User: The target is a WXG100 family type VII secretion target from Salmonella enterica.

Target sequence: MTKPVTDTSVFALLMHTPCPDTSVNELRQLVDSGETAVTAYLEGLSAIGNLTYWACASENYSDHASDLQALGKFLQHTADMIRAVDDSATLLRESVERKENRK

Starting minibinder: NIAKELKEFLDEAEDDTDNKEAADKLRKLFNLAEKLDKDFKKFDDDDDDDDDDDPKDSIASLVHFNIKALYKVIKKAYKLYKPIKSLN

Backbone model:
Amino acid sequence: MTKPVTDTSVFALLMHTPCPDTSVNELRQLVDSGETAVTAYLEGLSAIGNLTYWACASENYSDHASDLQALGKFLQHTADMIRAVDDSATLLRESVERKENRK
Amino acid sequence: NIAKELKEFLDEAEDDTDNKEAADKLRKLFNLAEKLDKDFKKFDDDDDDDDDDDPKDSIASLVHFNIKALYKVIKKAYKLYKPIKSLN
């Protein structure tokens, strides 16, 4: 009767300390959270790009400098987050594969 | 509050056939941001001292700035969506 890890999150993945006591099931849950998060970031980035493209067609839109600044920070930090999440998930995936292939 | 306003925006945008796909993607991003914000605030209550060689502090800073940037951009997306909706 094994319960799945109930506190799986992107934050938990990023803050995960290497520990041999972490179960394969917990590692898999963390990897799944990371993969889901990368997809959400990439799709959200696409959605924001689409909205930004269409906003430039609006004659009533006048807040360009402030919005470009916010968009720039989002682009910069989102790229860094995707890299960090993907790197963390990759490391844990390799750990899962090693534990499963230990025989 | 901002989270409530953004949820109402996302509900409205999902009913718009032209923007439904983008709204779905933004909802997933918003849910991620909410979860990260909650987890980061819980972590931030730690009595953590500055360590020379602690990658968790570097990761915590990255998460903190991403949460702030996420909220700002989602709020801007709400403001941008309203003019776009009226242009069609």

All structures here are computed, so read every binding effect as a prediction rather than a measurement.

For the first trial, does F65D/N66H make the binder bind better?

Expert: Yes, predicted binding goes up. The binder's Asn66 touches the target's Tyr41 and Met81 and hydrogen-bonds to Tyr41. His66 also reaches the target's His77 and Thr78, bonding to Thr78, so a ring probably fills this site better. Binder Asp65 meets target His77, as Phe65 does. Both substitutions enter the baseline, the best design so far.

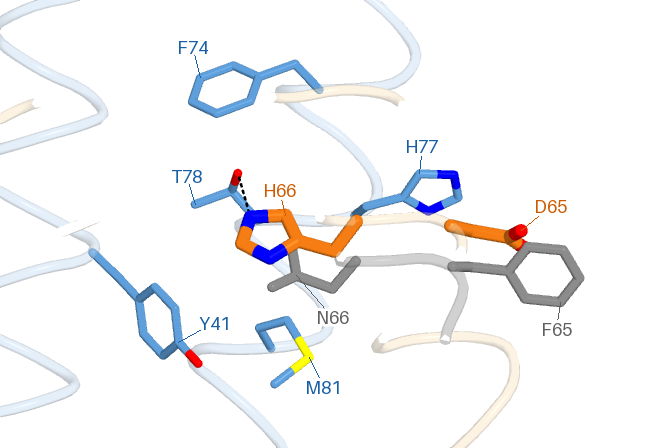
F65D/N66H near target Tyr41, His77, Thr78 and Met81, with old side chains gray, new ones orange and target residues blue. Only one of the repeated predictions is pictured each time, with dashes for its possible hydrogen bonds; the text goes by what most predictions agree on, which may be fewer bonds.

User: If L36I/V73Q were the only difference from the baseline, would binding remain the same?

Expert: No, it is predicted to fall sharply. Binder Leu36 covers the target's Val10, Phe11 and Leu14, while Ile36 keeps only Val10. Replacing binder Val73 with Gln trades target Ile48 and Ala70 for Leu71 and puts a polar amide against Phe74. Either could weaken the hydrophobic packing, and the baseline stays.

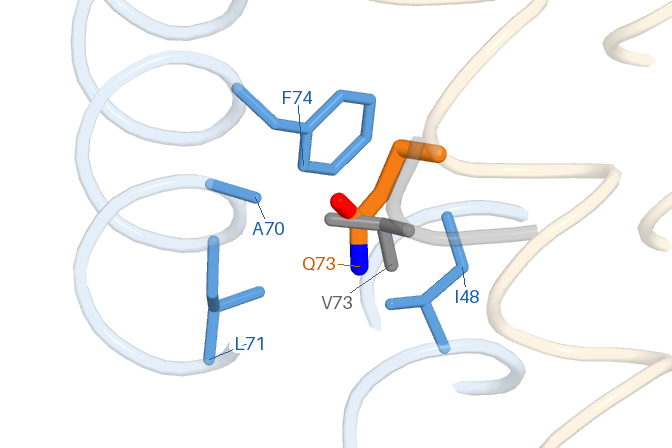
V73Q beside target Ile48, Ala70, Leu71 and Phe74.

User: Explain briefly how A22N/P55R/P83I changes binding.

Expert: It boosts predicted binding. Compared with alanine, binder Asn22 gives up target Leu51 but gains a hydrogen bond to Asn50. Neither proline has a steady contact, whereas binder Arg55 bonds to the target backbone at Leu14 and His16, and binder Ile83 rests on target Tyr61. Any of these could help, and all are carried forward.

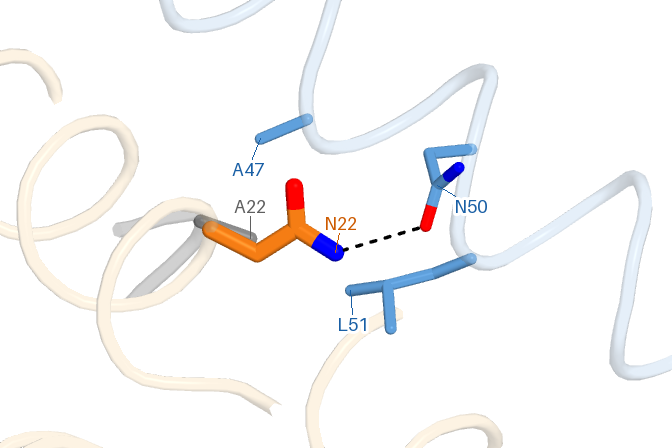
A22N beside target Ala47, Asn50 and Leu51.

User: Does L36I/F43L/I83A disrupt association with the target?

Expert: Yes, the modeled association weakens. In the binder, Ile36 again misses target Phe11, Leu43 lacks the phenylalanine's contact with target Met15, and Ala83 no longer reaches target Tyr61. Thinner hydrophobic coverage is the likely cost, so none is kept.

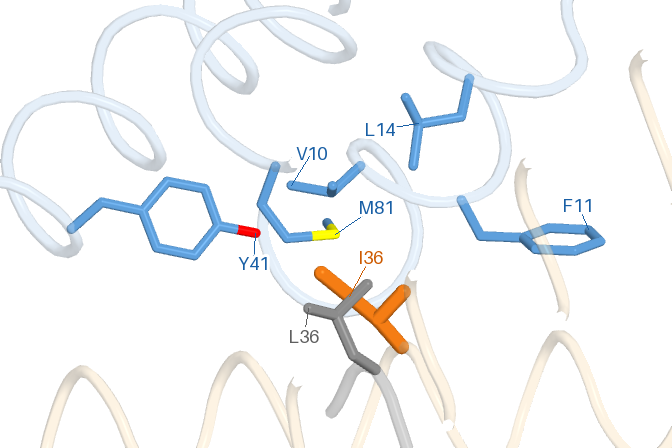
L36I near target Val10, Phe11 and Leu14.

User: I'm thinking about L36V/D39E/L62H. Worth it?

Expert: Probably not, since binding is predicted to fall. Binder Val36 loses target Val10, and binder Glu39 lacks the aspartate's hydrogen bond to target Ser9. Binder Leu62 lies against the target's Asp80 and Met81, but the more polar histidine finds no stable partner. The baseline holds.

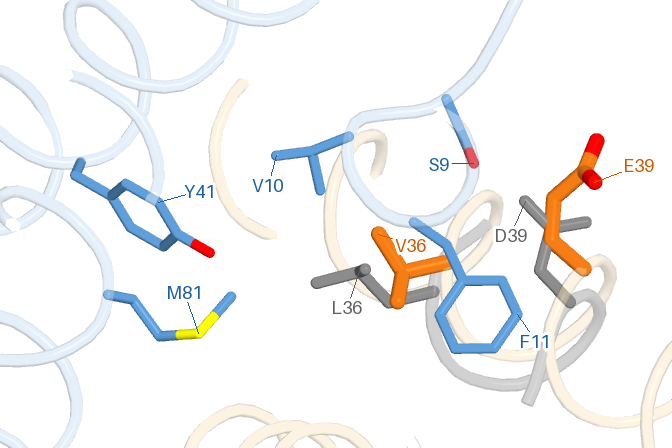
L36V/D39E near target Ser9, Val10 and Phe11.

User: True or false: L32V/V63A/I83E would boost affinity.

Expert: False, predicted affinity goes down. Shortening binder Leu32 to valine exchanges target Val10 for Thr8. Binder Ala63 loses target Phe11 and only grazes Met81, while binder Glu83 leaves target Tyr61. Smaller or charged side chains seem to serve these nonpolar contacts poorly, and the set is dropped.

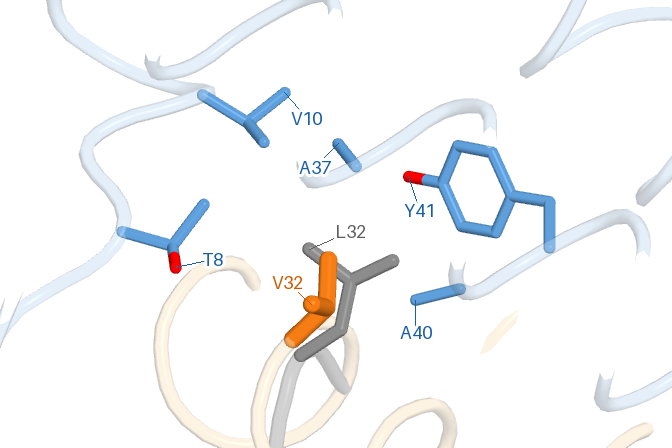
L32V among target Thr8, Val10, Ala37 and Tyr41.

User: Does F40Y/R55K make the binder bind better?

Expert: No, predicted binding stays about the same. Binder Tyr40 has less contact with target Phe11 than Phe40 does, and binder Lys55 loses the arginine's backbone bonds to target Leu14 and His16. That suggests those contacts contribute little, however attractive they look. The baseline keeps Phe40 and Arg55.

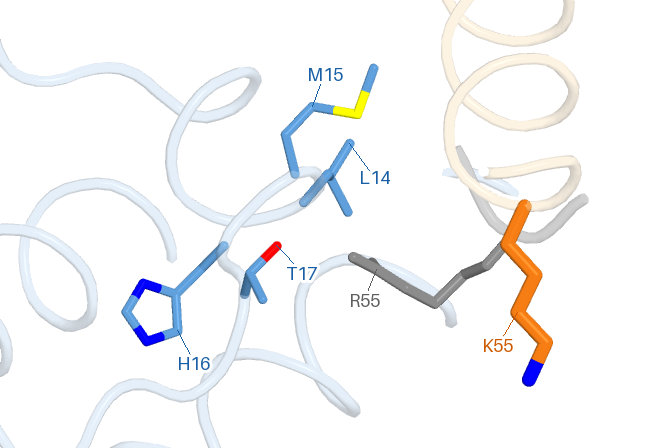
R55K near target Leu14, Met15, His16 and Thr17.

User: With Y81A/I83W as the only difference, would binding remain the same?

Expert: No, it is expected to decrease. Binder position 81 only brushes target Leu51 as either tyrosine or alanine. Binder Trp83 lies on the target's loop residues Ser58 and Asn60 instead of Tyr61, so extra bulk may not make up for missing that ring. Neither substitution is kept.

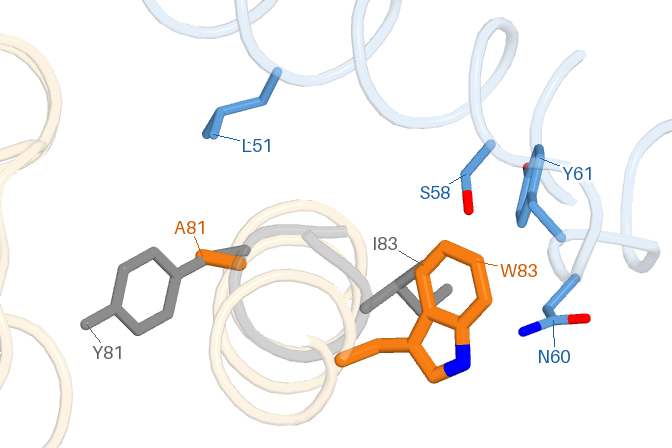
Y81A/I83W near target Leu51, Ser58, Asn60 and Tyr61.

User: What does K28D/R55I/H66L do to binding?

Expert: It erodes predicted binding. Binder Lys28 forms a salt bridge with target Glu43, where Asp28 sets like charges together. Binder Leu66 loses the histidine's hydrogen bond to target Tyr41 and its contact with Thr78. Binder Ile55 loses the backbone bonds, but so does the roughly neutral Lys55, making the other substitutions likelier causes. The baseline is unchanged.

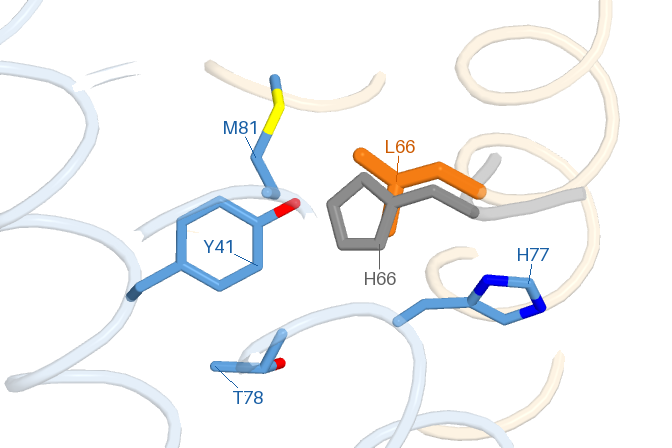
H66L among target Tyr41, His77, Thr78 and Met81.

User: Does K35S/Y81L disrupt association?

Expert: No, it is predicted to promote it. Binder Leu81 settles against target Leu51, which the tyrosine hardly reaches. Binder Ser35 gives up the lysine's salt bridge with target Asp7 and most contact with Ser9. The closer hydrophobic fit plausibly outweighs an ion pair, though the effects aren't separated. Both join the baseline.

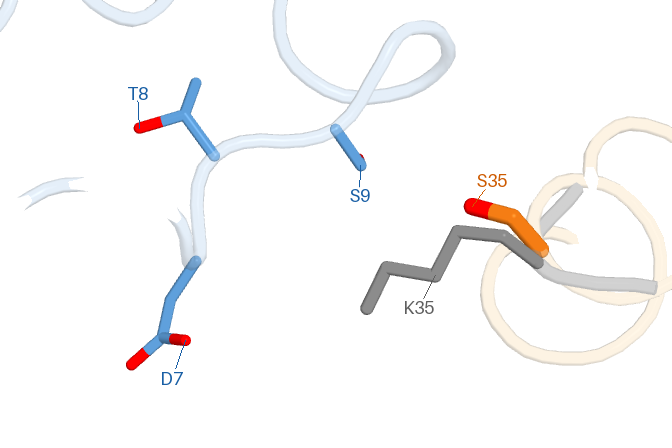
K35S near target Asp7, Thr8 and Ser9.

User: Would F43Y/L80I/I84L be worth making?

Expert: Probably not, as predicted binding drops. Binder Tyr43 keeps the target's Phe11 and Met15. However, binder Ile80 loses target Thr52, and binder Leu84 retains target Trp54 while losing Leu51 and Ala55. Leucine and isoleucine are the same size, so where they branch appears to matter here. The baseline stands.

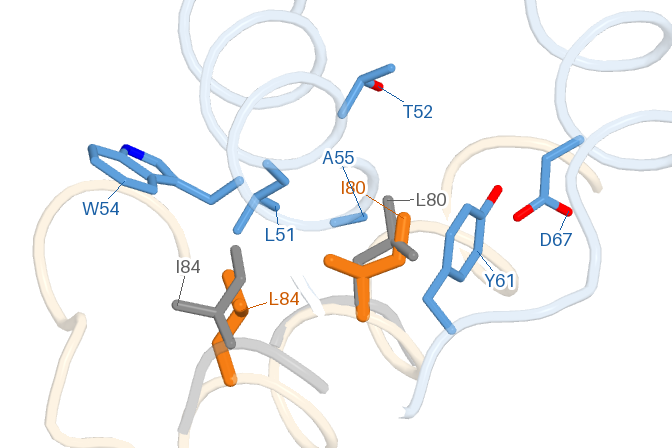
L80I/I84L near target Leu51, Thr52, Trp54, Ala55 and Tyr61.

User: True or false: F40Y/H66W/A77I would raise affinity.

Expert: False, computed affinity declines. Binder position 40 skims target Phe11 either way. Binder Trp66 keeps the histidine's neighbors, moving its hydrogen bond from target Tyr41 to Thr78, and binder Ile77 meets target Leu51 more fully than alanine does. Some contacts shift elsewhere, but none clearly explains the decline. Nothing is carried forward.

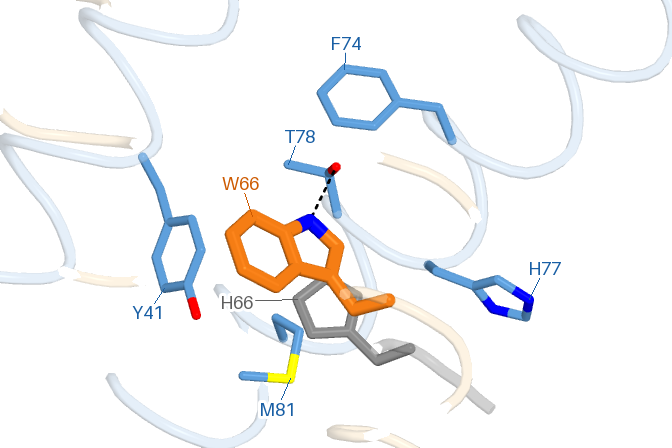
H66W among target Tyr41, Phe74, His77, Thr78 and Met81.

User: Does L29I/D39G improve binding?

Expert: No, the binder is predicted to bind worse. Binder Ile29 keeps the target's Tyr41 and Phe74 and adds Gly44. Binder Gly39 loses the aspartate's bond to target Ser9 and most contact with Phe11. Glycine can also loosen a helix, making it the likelier cause. Both are discarded.

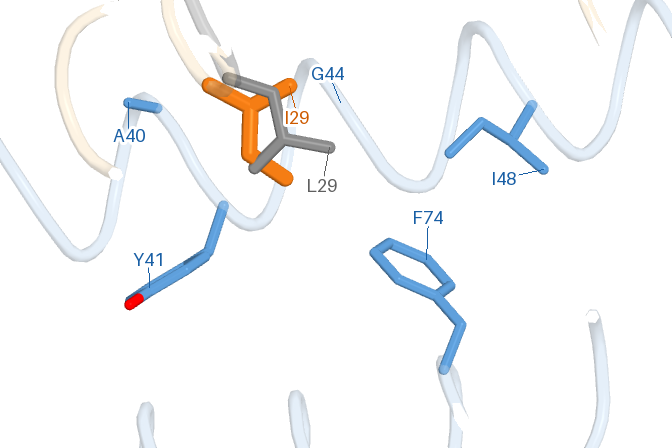
L29I near target Tyr41, Gly44 and Phe74.

User: If only K56N/L80I differed from the baseline, would binding hold steady?

Expert: No, a large decrease is predicted. Binder Asn56 still touches target Met15 but lacks the lysine's hydrogen bond to Thr17. Binder Ile80 again loses target Thr52, and neighboring Ile84 slips off target Leu51. Both ends of this binder helix may be less well anchored, so the baseline stays.

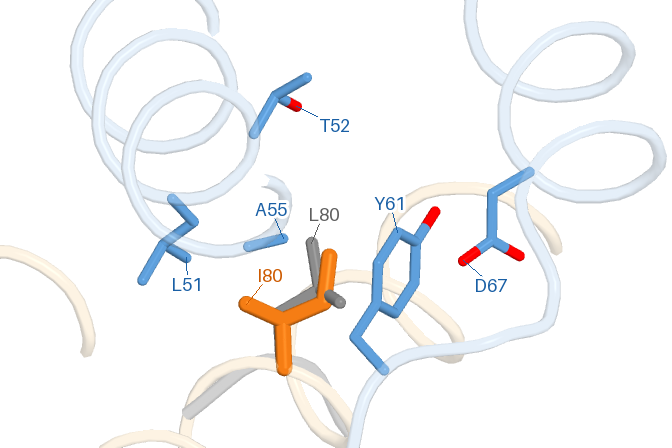
L80I near target Leu51, Thr52, Ala55 and Tyr61.

User: How does L29V/D39W/L80S change binding?

Expert: It greatly weakens predicted binding. Binder Val29 falls short of target Phe74, and binder Trp39 keeps target Phe11 without the bond to Ser9. Binder Leu80 spans the target's Leu51, Thr52, Ala55 and Tyr61, while serine reaches only Ala55, probably leaving that site underfilled. None is kept.

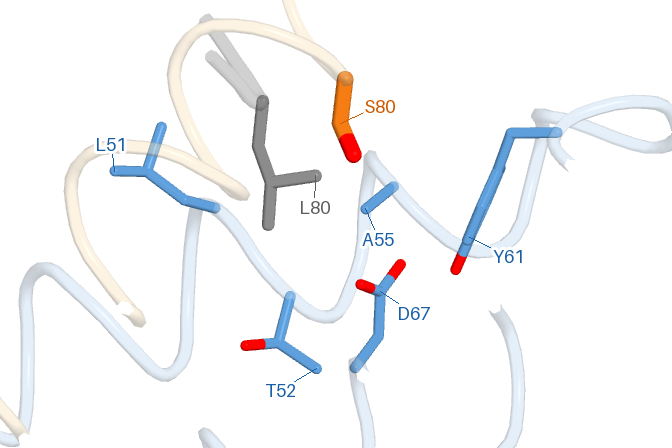
L80S near target Leu51, Thr52, Ala55 and Tyr61.

User: Does H66W/K76V disrupt association?

Expert: No, modeled association is essentially unaffected. Binder Trp66 again bonds to target Thr78 in place of Tyr41. Binder Val76 loses the lysine's salt bridge with target Asp67 and hydrogen bond to Ser66. Either both substitutions matter little or they offset each other. The baseline is retained.

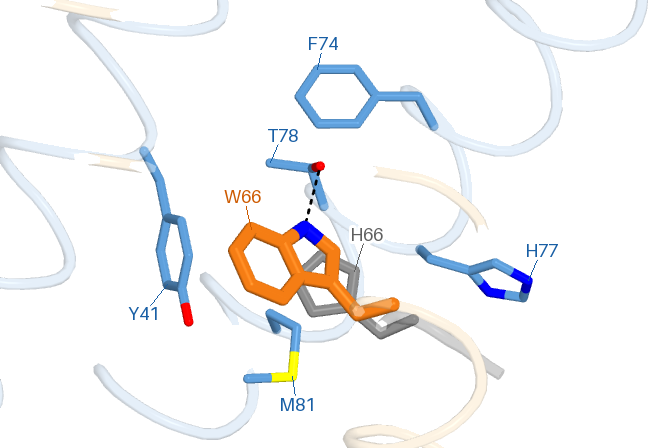
H66W beside target Tyr41, His77, Thr78 and Met81.

User: I'm considering K28G/H66W/L80W. Worth it?

Expert: Probably, yes, since a gain in binding is predicted. Binder Trp80 keeps the leucine's contacts, extends to target Asp67, and hydrogen-bonds to both Tyr61 and Asp67 of the target. Binder Gly28 forfeits the salt bridge with target Glu43, while binder Trp66 bonds to target Thr78 as before. Earlier trials with Trp66 show no gain, so Trp80 is the likeliest contributor, though it isn't tested alone. All three enter the baseline.

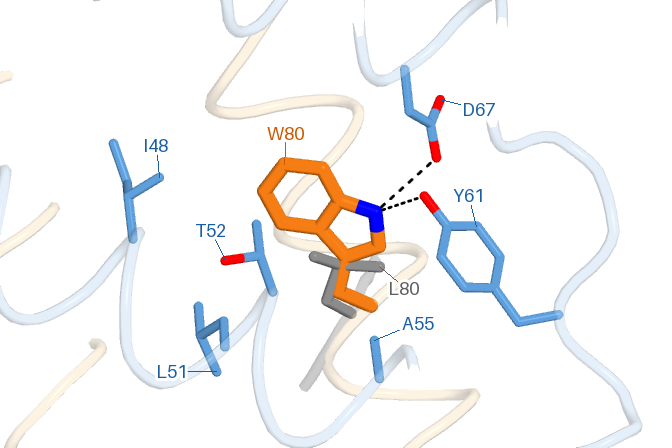
L80W among target Leu51, Thr52, Ala55, Tyr61 and Asp67.

User: True or false: D18N/K25P/G28A would boost affinity.

Expert: False, predicted affinity falls. Binder position 18 has no lasting target contact either way, and binder Ala28 just grazes target Ala40. Binder Pro25 keeps the lysine's contacts with target Glu43 and Ala47. Those contacts explain little, but proline may distort the helix, and nearby binder Asn22 does lose target Ala47. The baseline stays.

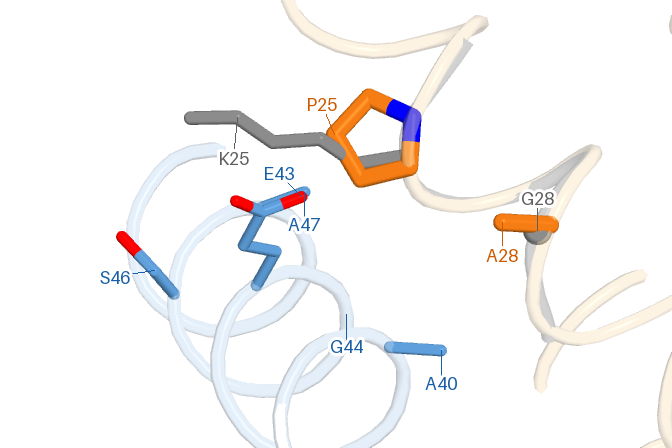
K25P/G28A near target Ala40, Glu43 and Ala47.

User: Which design is best overall, and what does this target want?

Expert: The best is the baseline reached with K28G/H66W/L80W, predicted to bind far better than the start, with a confidently modeled interface.

Final sequence: NIAKELKEFLDEAEDDTDNKENADKLRGLFNLAESLDKDFKKFDDDDDDDDDDDRKDSIASLVHDWIKALYKVIKKAYKWLKIIKSLN

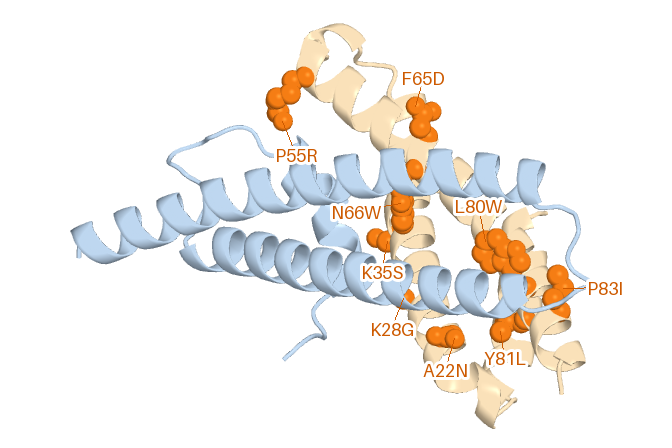
The final complex, with the target pale blue, the binder pale orange and side chains that differ from the start as orange spheres.

The predictions favor broad hydrophobic coverage from the binder's second and third helices, though substitutions come in groups and individual roles are inferred. Binder Leu29, Leu32 and Val73 cover the target's Tyr41, Ile48 and Phe74 region. Binder Leu36, Phe43 and Val63 meet the patch around target Val10, Phe11 and Met15.

Binder position 66 favors a ring that can hydrogen-bond, histidine or tryptophan, between target Tyr41 and Thr78. Position 80 favors a large side chain, with tryptophan reaching target Tyr61 and Asp67. Beside it, binder Leu81, Ile83 and Ile84 cover the target's Leu51, Trp54 and Tyr61. Among polar residues, binder Asp39 and Lys56 look worth keeping, whereas the salt bridges from positions 28 and 35 appear expendable.

The predictions argue against shrinking the hydrophobic anchors, branching close to the backbone at binder positions 36 and 80, polar replacements at 62 and 73, an acid facing target Glu43, and proline at binder position 25.